# Editing a nanobody against an Amycolatopsis anti-sigma factor antagonist

A site that mixes arginines, a tryptophan, histidines and small residues poses a chemical problem: a binder must cover nonpolar surface while compensating polar groups for the water they lose. Here that site spanned helices, strands and loops of an anti-sigma factor antagonist from Amycolatopsis, and the binder was a 123-residue nanobody.

Target sequence, possibly one domain of the protein: MTVAVERLGRTVVLVVDGDVDLSTAPELHRAIESALDAGPRRLVVDLTLVRFLNSAGLEVLLAARRRAGQDTDLRLVATTRAVWRPLQVTRLHEELVIHASLPAAIAAPSSTGDEAATGG

Starting nanobody: QVQLVESGGGLVQAGGSLRLSCAASGFTSKYATNGWYRQAPGKEREFVAAIVSVDDTTYYADSVKGRFTISRDNAKNTVYLQMNSLKPEDTAVYYCAVIDSPGELGEEDFDYWGQGTQVTVSS

Here is the predicted structure of the unmutated complex.
């Protein structure tokens, strides 16, 4: 598993390539923590190249959401069944802001807590 | 319980325009992908266009890029396909489909399908 970091003004993008499991989740966690320490306005975690995501990976993403709080606008890009299915089954897709493309995740308006509650 | 109803098909001259609608009922999802597929007589069903509800990300088959535009009206739970500069090879039954995922666009990935609406483009 590799994590590439890109900085686009006040937005940090993490591109994750590979499997996210118990052995690799600590590396992803460290990359997210490092990105959040920089205090970006937005953090985008692009999971389109992730081929496997288990409970260890899901815990890292949930911890990222909690750490970001209201200070950093956390966005995911998730389009593959390998990533989407775990998020859907655990219903974490309802607690995270997910996009279908990286350009959309970068350009989207700021989210508020209310957008998750309004649905659709 | 999920129902998709296509409308707006018909007969049109080459170079003309049509607007297809796909009204969904029994289904509401922030992360849905709505797609249009078409099938001409004697051919396999082919992808035309798709839109993802969460961020309006769109995809188009190369054969329709620049001529077709997919859009949606969230308040009406309806997806539209604006078809301009129509050609005889666009003649087909057009199917609306939906999946509860911002996921991959293979035909086998879509969970629900409409009955289809006929589009006929005369030369």
């Amino acid at each position: 598993m590799t994590v590439a970091v890109e900085r686009l003004g006040r937005t940090v993008v993490l591109v994750v390539d590979g499997d996210v499991d118990l052995s690799t989740a600590p590396e992803l966690h460290r990359a997210i923590e490092s990105a959040l320490d920089a205090g970006p306005r937005r953090l985008v975690v692009d999971l389109t190249l992730v081929r496997f995501l288990n409970s260890a990976g899901l815990e890292v993403l949930l911890a990222a959401r909690r750490r970001a709080g209201q200070d950093t606008d956390l966005r995911l890009v998730a389009t593959t069944r390998a990533v989407w299915r775990p998020l859907q089954v655990t219903r974490l897709h309802e607690e995270l802001v997910i996009h279908a493309s990286l350009p959309a995740a970068i350009a989207a308006p700021s989210s508020t807590g209310d957008e998750a509650a309004t649905g659709g | 319980q999920v129902q998709l109803v296509e409308s707006g098909g018909g007969l049109v001259q080459a170079g003309g325009s049509l607007r297809l609608s796909c009204a969904a009922s029994g289904f509401t999802s922030k992360y849905a992908t709505n797609g249009w597929y078409r099938q001409a007589p004697g051919k396999e069903r082919e992808f035309v266009a798709a839109i993802v509800s969460v961020d309006d990300t769109t995809y188009y088959a190369d054969s329709v890029k620049g001529r077709f535009t997919i859009s949606r009206d969230n308040a009406k739970n309806t997806v539209y396909l604006q078809m301009n500069s129509l050609k005889p090879e666009d003649t087909a039954v057009y199917y609306c489909a939906v999946i509860d995922s911002p996921g991959e666009l293979g035909e086998e990935d879509f969970d629900y399908w409409g009955q289809g609406t006929q589009v006929t483009v005369s030369s």

All structures and binding changes were computed from predicted interfaces, not measured. Numbering runs sequentially along each chain and follows no antibody scheme. Each mutant was made from the incumbent, the best design so far. The first incumbent was the starting nanobody, which could not be placed reliably on the target.

## D56→G + S101→F

Incorporating D56→G + S101→F was predicted to boost affinity greatly, and this mutant became the incumbent. A defined complex emerged, with F101 in the binder's CDR3 loop nestled against target T79, T80, R81, W84 and R85. A phenyl ring offers tryptophan and arginine side chains a broad surface that serine lacks. G56, in CDR2, made no lasting contact, but may have helped through flexibility or loss of charge. Neither edit was tested alone.

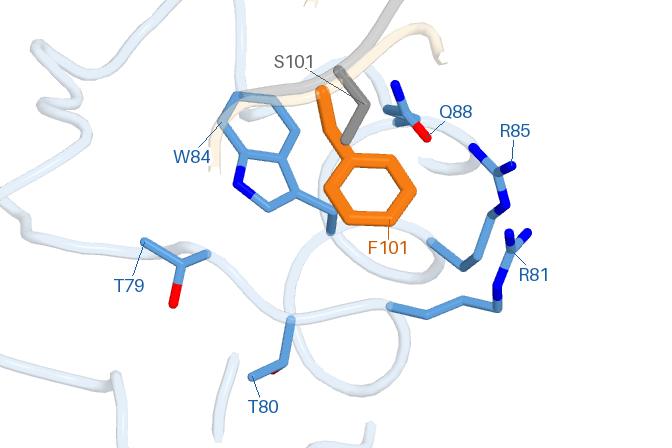
S101→F beside target T79, T80, R81, W84, R85 and Q88, with the old side chain gray, the new one orange and the target's residues blue. Only one of the repeated predictions is pictured each time, with dashes for its possible hydrogen bonds; a bond that most other predictions lack is treated as absent in the text.

## Y31→N + F101→M

With Y31→N + F101→M in place, the incumbent remained by far the better predicted binder. Y31, in CDR1, had rested against target W84, H93 and I98 and hydrogen-bonded to the H93 backbone. The mutant had no reliable placement. Removing aromatic cover from W84 was a plausible cause, though the pair left methionine's own effect unresolved.

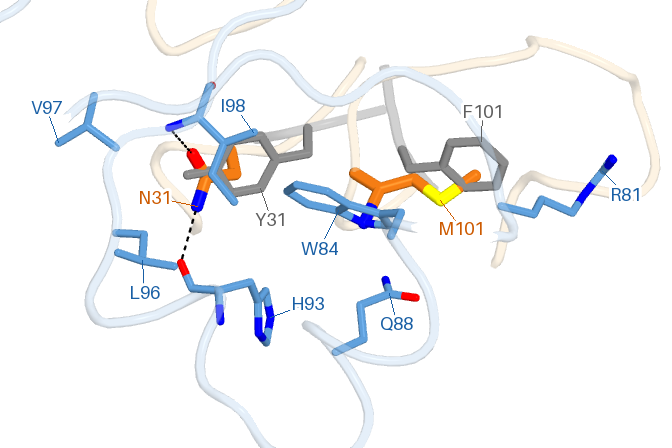
Y31→N + F101→M near target R81, W84, H93 and I98.

## D100→N + P102→R

For D100→N + P102→R, the computed call was far worse. In the incumbent's CDR3, D100 formed a salt bridge with target R85 and a backbone hydrogen bond to target Q88, while P102 lay against target W84 and A100. The mutant's position was uncertain. Asparagine removed the bridging charge, and arginine added bulk and positive charge near a basic helix, so either could have hurt.

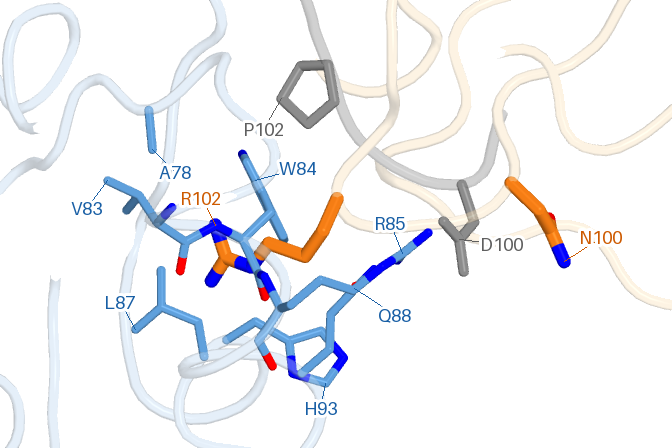
D100→N + P102→R, overlaid on the earlier pose, near target W84, R85 and Q88.

## P102→S

P102→S rendered the nanobody a much weaker predicted binder. Proline's contacts with target W84 and A100 gave way to an ill-defined complex. Because serine is small, crowding was an unlikely cause. More probably, the loop needed proline's nonpolar ring, its restricted backbone, or both.

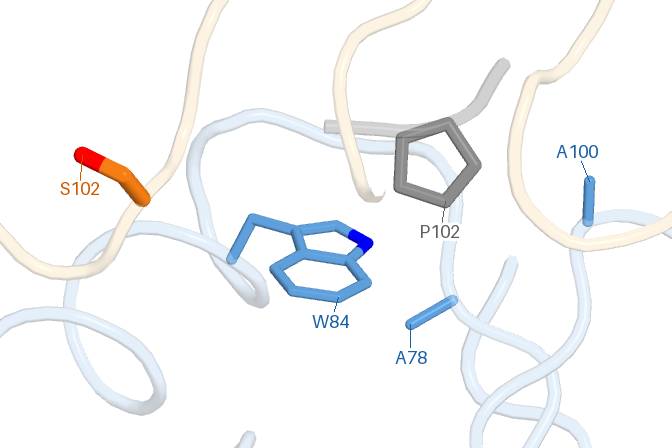
P102→S beside target A78, W84 and A100.

## S53→W

For S53→W, the predicted binding verdict was unfavorable. Neither residue at this CDR2 position held a steady target contact, yet the nanobody shifted. Binder T57 gained contact with target A100, while binder D111 lost its salt bridge to target R81. Accommodating the large indole apparently cost more elsewhere than the new contact repaid.

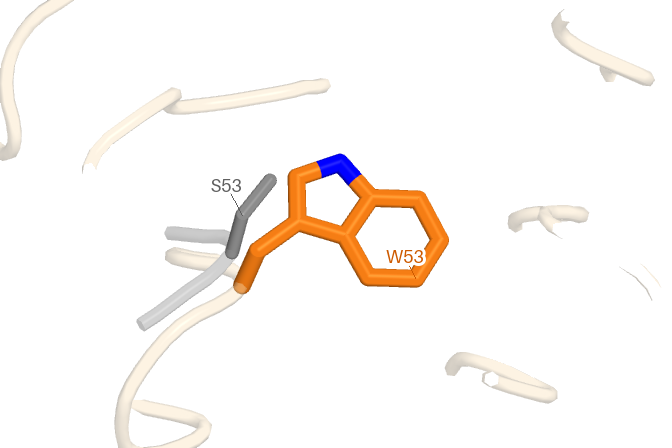
S53→W, with no target residue close enough to draw.

## P102→D + D109→E

Introducing P102→D + D109→E was expected to reduce affinity sharply. Binder P102 had met target W84 and A100, and the backbone of D109, also in CDR3, had hydrogen-bonded to target R81. No dependable arrangement remained. A carboxylate in proline's nonpolar setting seemed the likelier culprit, but the longer acid at 109 could not be cleared.

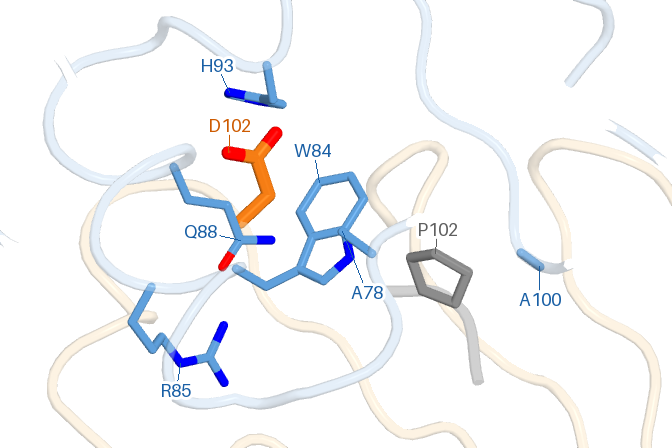
P102→D, overlaid on the earlier pose, near target A78, W84 and A100.

## P102→M

When P102→M went ahead, the incumbent stayed far superior in modelled binding. Methionine could in principle have covered target W84 and A100 as proline did, but the mutant found no convincing fit. Hydrophobicity alone therefore seemed insufficient without the ring's shape and rigidity.

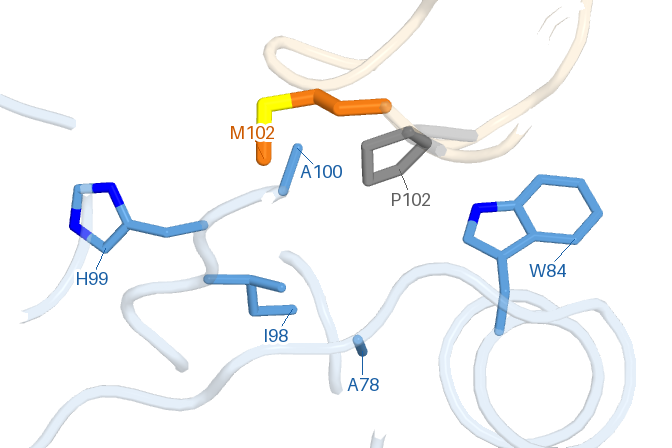
P102→M among target A78, W84, I98, H99 and A100.

## Y31→I

The computed call on Y31→I was much worse. Tyrosine's contacts with target W84, H93 and I98 were replaced by an uncertain interface. Isoleucine is nonpolar, but it has neither a flat aromatic face nor a hydroxyl for hydrogen bonding, and either absence may have mattered.

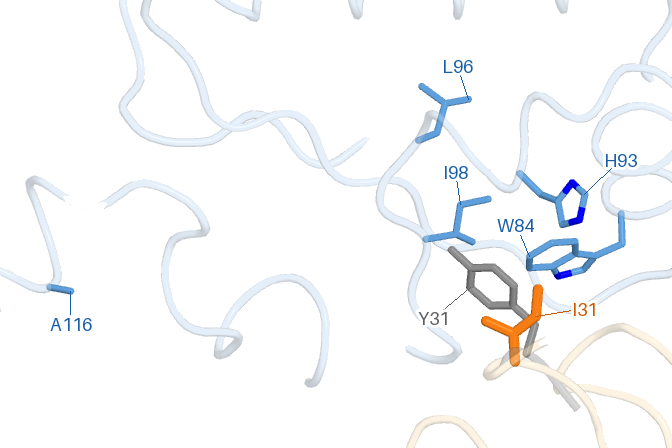
Y31→I beside target W84, H93, L96 and I98.

## D55→E

D55→E made the nanobody a stronger predicted binder and was carried forward. In CDR2, D55 had hydrogen-bonded to the backbone of target A100 and leaned on target A104. E55 bonded to the target backbone at both A100 and S101 and lay against A100 and A104, although binder V52 lost contact with A100. The extra methylene probably let the same charge reach this loop more comfortably.

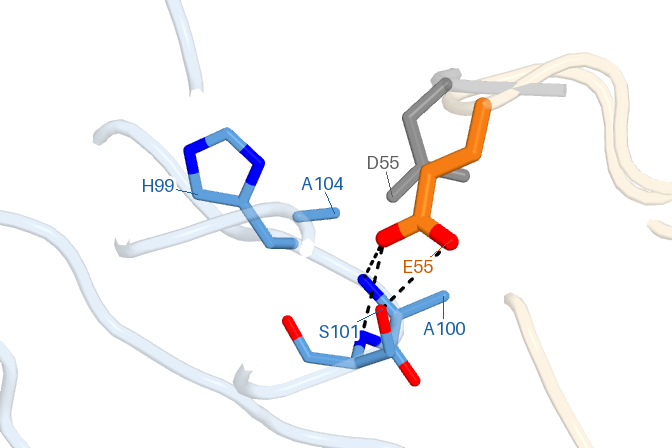
D55→E beside target H99, A100, S101 and A104.

## G103→D

On G103→D, the modelled verdict was unfavorable. Both glycine and aspartate at this CDR3 position only grazed target T79, so the contacts did not explain the loss. Glycine's backbone freedom may have been useful next to proline.

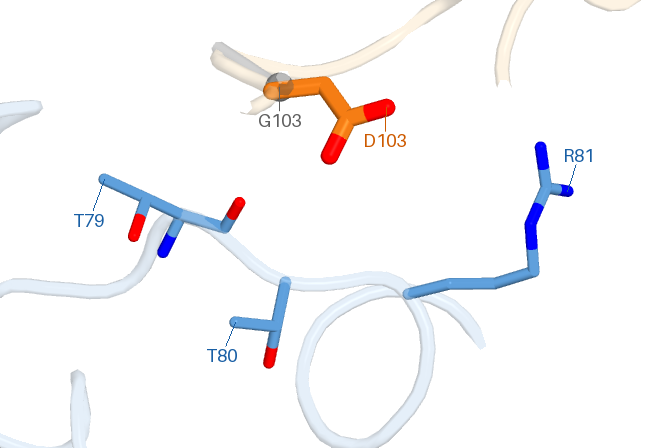
G103→D near target T79, T80 and R81.

## Y31→N

Incorporating Y31→N alone was predicted to cut affinity severely. In this incumbent, Y31 still lay against target W84, H93 and I98, with its hydrogen bond now going to the backbone of target L96. The mutant could not be positioned with confidence. Since polar asparagine and nonpolar isoleucine both fell short, tyrosine's ring and reach were probably important.

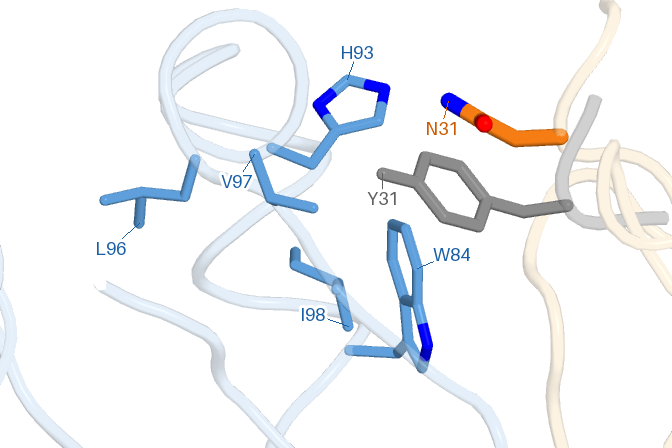
Y31→N beside target W84, H93, L96, V97 and I98.

## I99→R

With I99→R in place, the incumbent was still the better predicted binder. I99, in CDR3, had only brushed target R81 and R85, and arginine made no persistent contact. However, target R85 lost its salt bridges to binder D100 and D111 and its contact with binder F101. The new positive charge may have repelled R85 or competed for those acids.

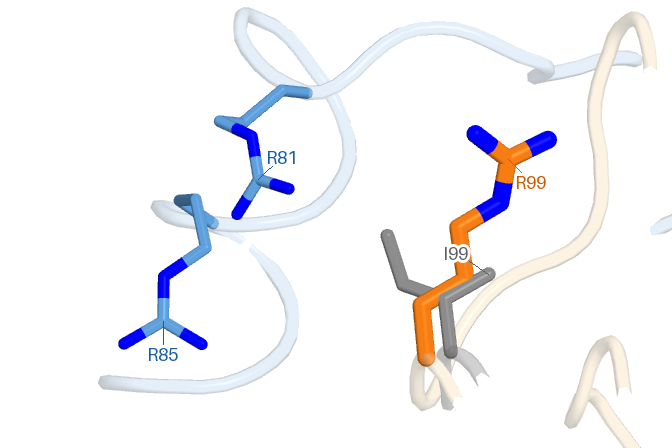
I99→R near target R81 and R85.

## P102→L

For P102→L, the predicted call was far worse. Where proline had fitted against target W84 and A100, leucine yielded no trustworthy complex. As with methionine, a larger hydrophobic side chain seemed a poor substitute for a compact ring.

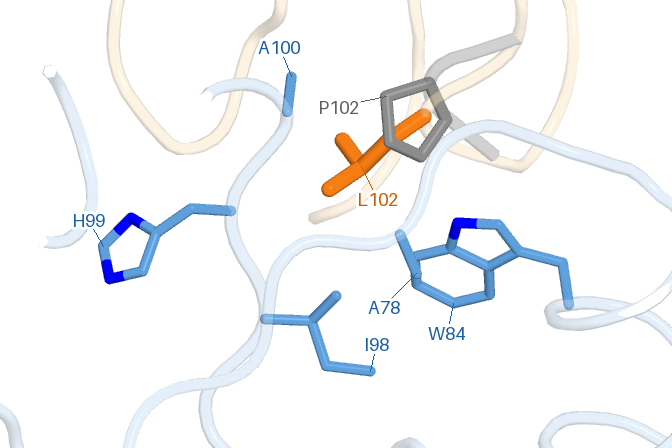
P102→L among target A78, W84, I98, H99 and A100.

## P102→Y

P102→Y left the nanobody far less potent in computed binding. An aromatic ring might have stacked on target W84, but no secure placement replaced proline's contacts there and at target A100. Every replacement tried at 102 had removed proline's shape and backbone constraint, the simplest shared explanation.

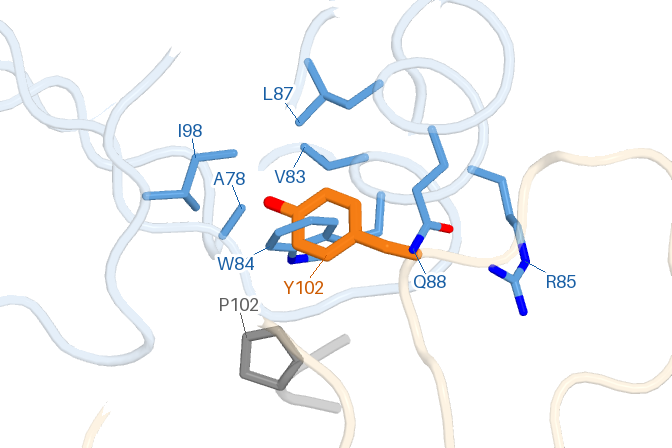
P102→Y, overlaid on the earlier pose, near target V83, W84, L87 and I98.

## G106→R

For G106→R, the predicted verdict was favorable, and the mutant became the incumbent. Neither residue at this CDR3 position engaged the target consistently, so the contacts left the gain unexplained. Reduced loop flexibility or a better charge balance in this acidic loop was possible.

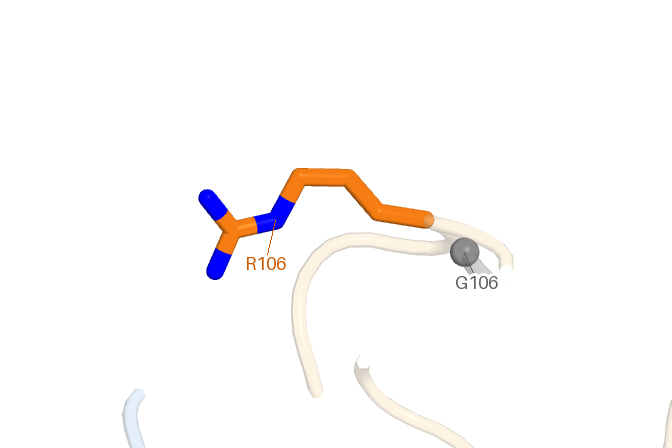
G106→R, with no target residue close enough to draw.

## D100→E

Introducing D100→E was expected to lower affinity greatly. The binder's backbone hydrogen bond to target Q88 survived, but this residue's salt bridge to target R85 disappeared. The added methylene probably put the carboxylate out of position. The same lengthening had helped at binder position 55, suggesting that even a conservative edit depends on local geometry.

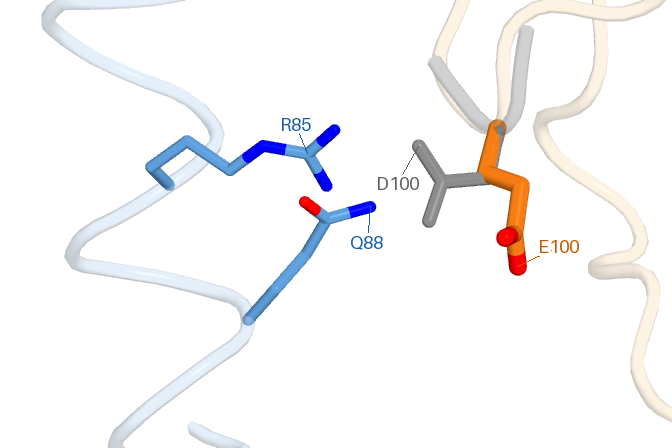
D100→E beside target R85 and Q88.

## E55→F

When E55→F went ahead, the incumbent remained much the stronger predicted binder. By then E55 hydrogen-bonded to target H99 and the A100 backbone, and rested against H99, A100 and A104. With phenylalanine, the complex became uncertain. Its ring could not replace those hydrogen bonds and may also have been too bulky.

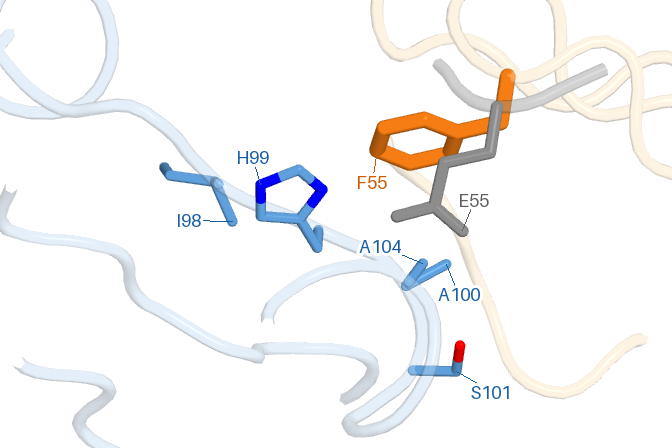
E55→F near target I98, H99, A100, S101 and A104.

## The design with D55→E + D56→G + S101→F + G106→R

The best design overall carried these four edits. It had a confidently modelled interface and far better predicted binding than the start.

Final sequence: QVQLVESGGGLVQAGGSLRLSCAASGFTSKYATNGWYRQAPGKEREFVAAIVSVEGTTYYADSVKGRFTISRDNAKNTVYLQMNSLKPEDTAVYYCAVIDFPGELREEDFDYWGQGTQVTVSS

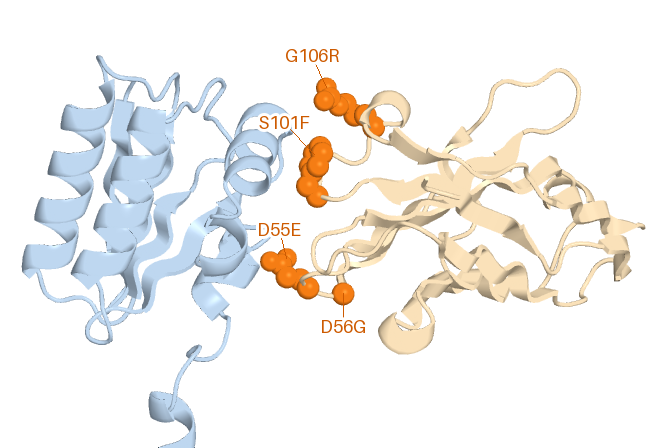
The final complex, with the target pale blue, the binder pale orange and side chains that differ from the start as orange spheres.

## What this target wants from a binder

The predictions favored rings around target W84: tyrosine at binder position 31, proline at 102 and phenylalanine at 101, although 101 was never edited alone.

They also favored acids of suitable length. Aspartate at binder position 100 paired with target R85, while glutamate at 55 reached target H99 and the A100 backbone. Binder D111 bridged to target R81 and R85 in the final complex, and the backbones of binder G103 and D109 bonded to target T79 and R81, respectively. Arginine at 106 helped for no visible reason.

The predictions argued against replacing the binder's Y31 or P102, lengthening D100, putting bulky aromatics at 53 or 55, adding aspartate at 103, or placing arginine at 99 beside the target's own arginines.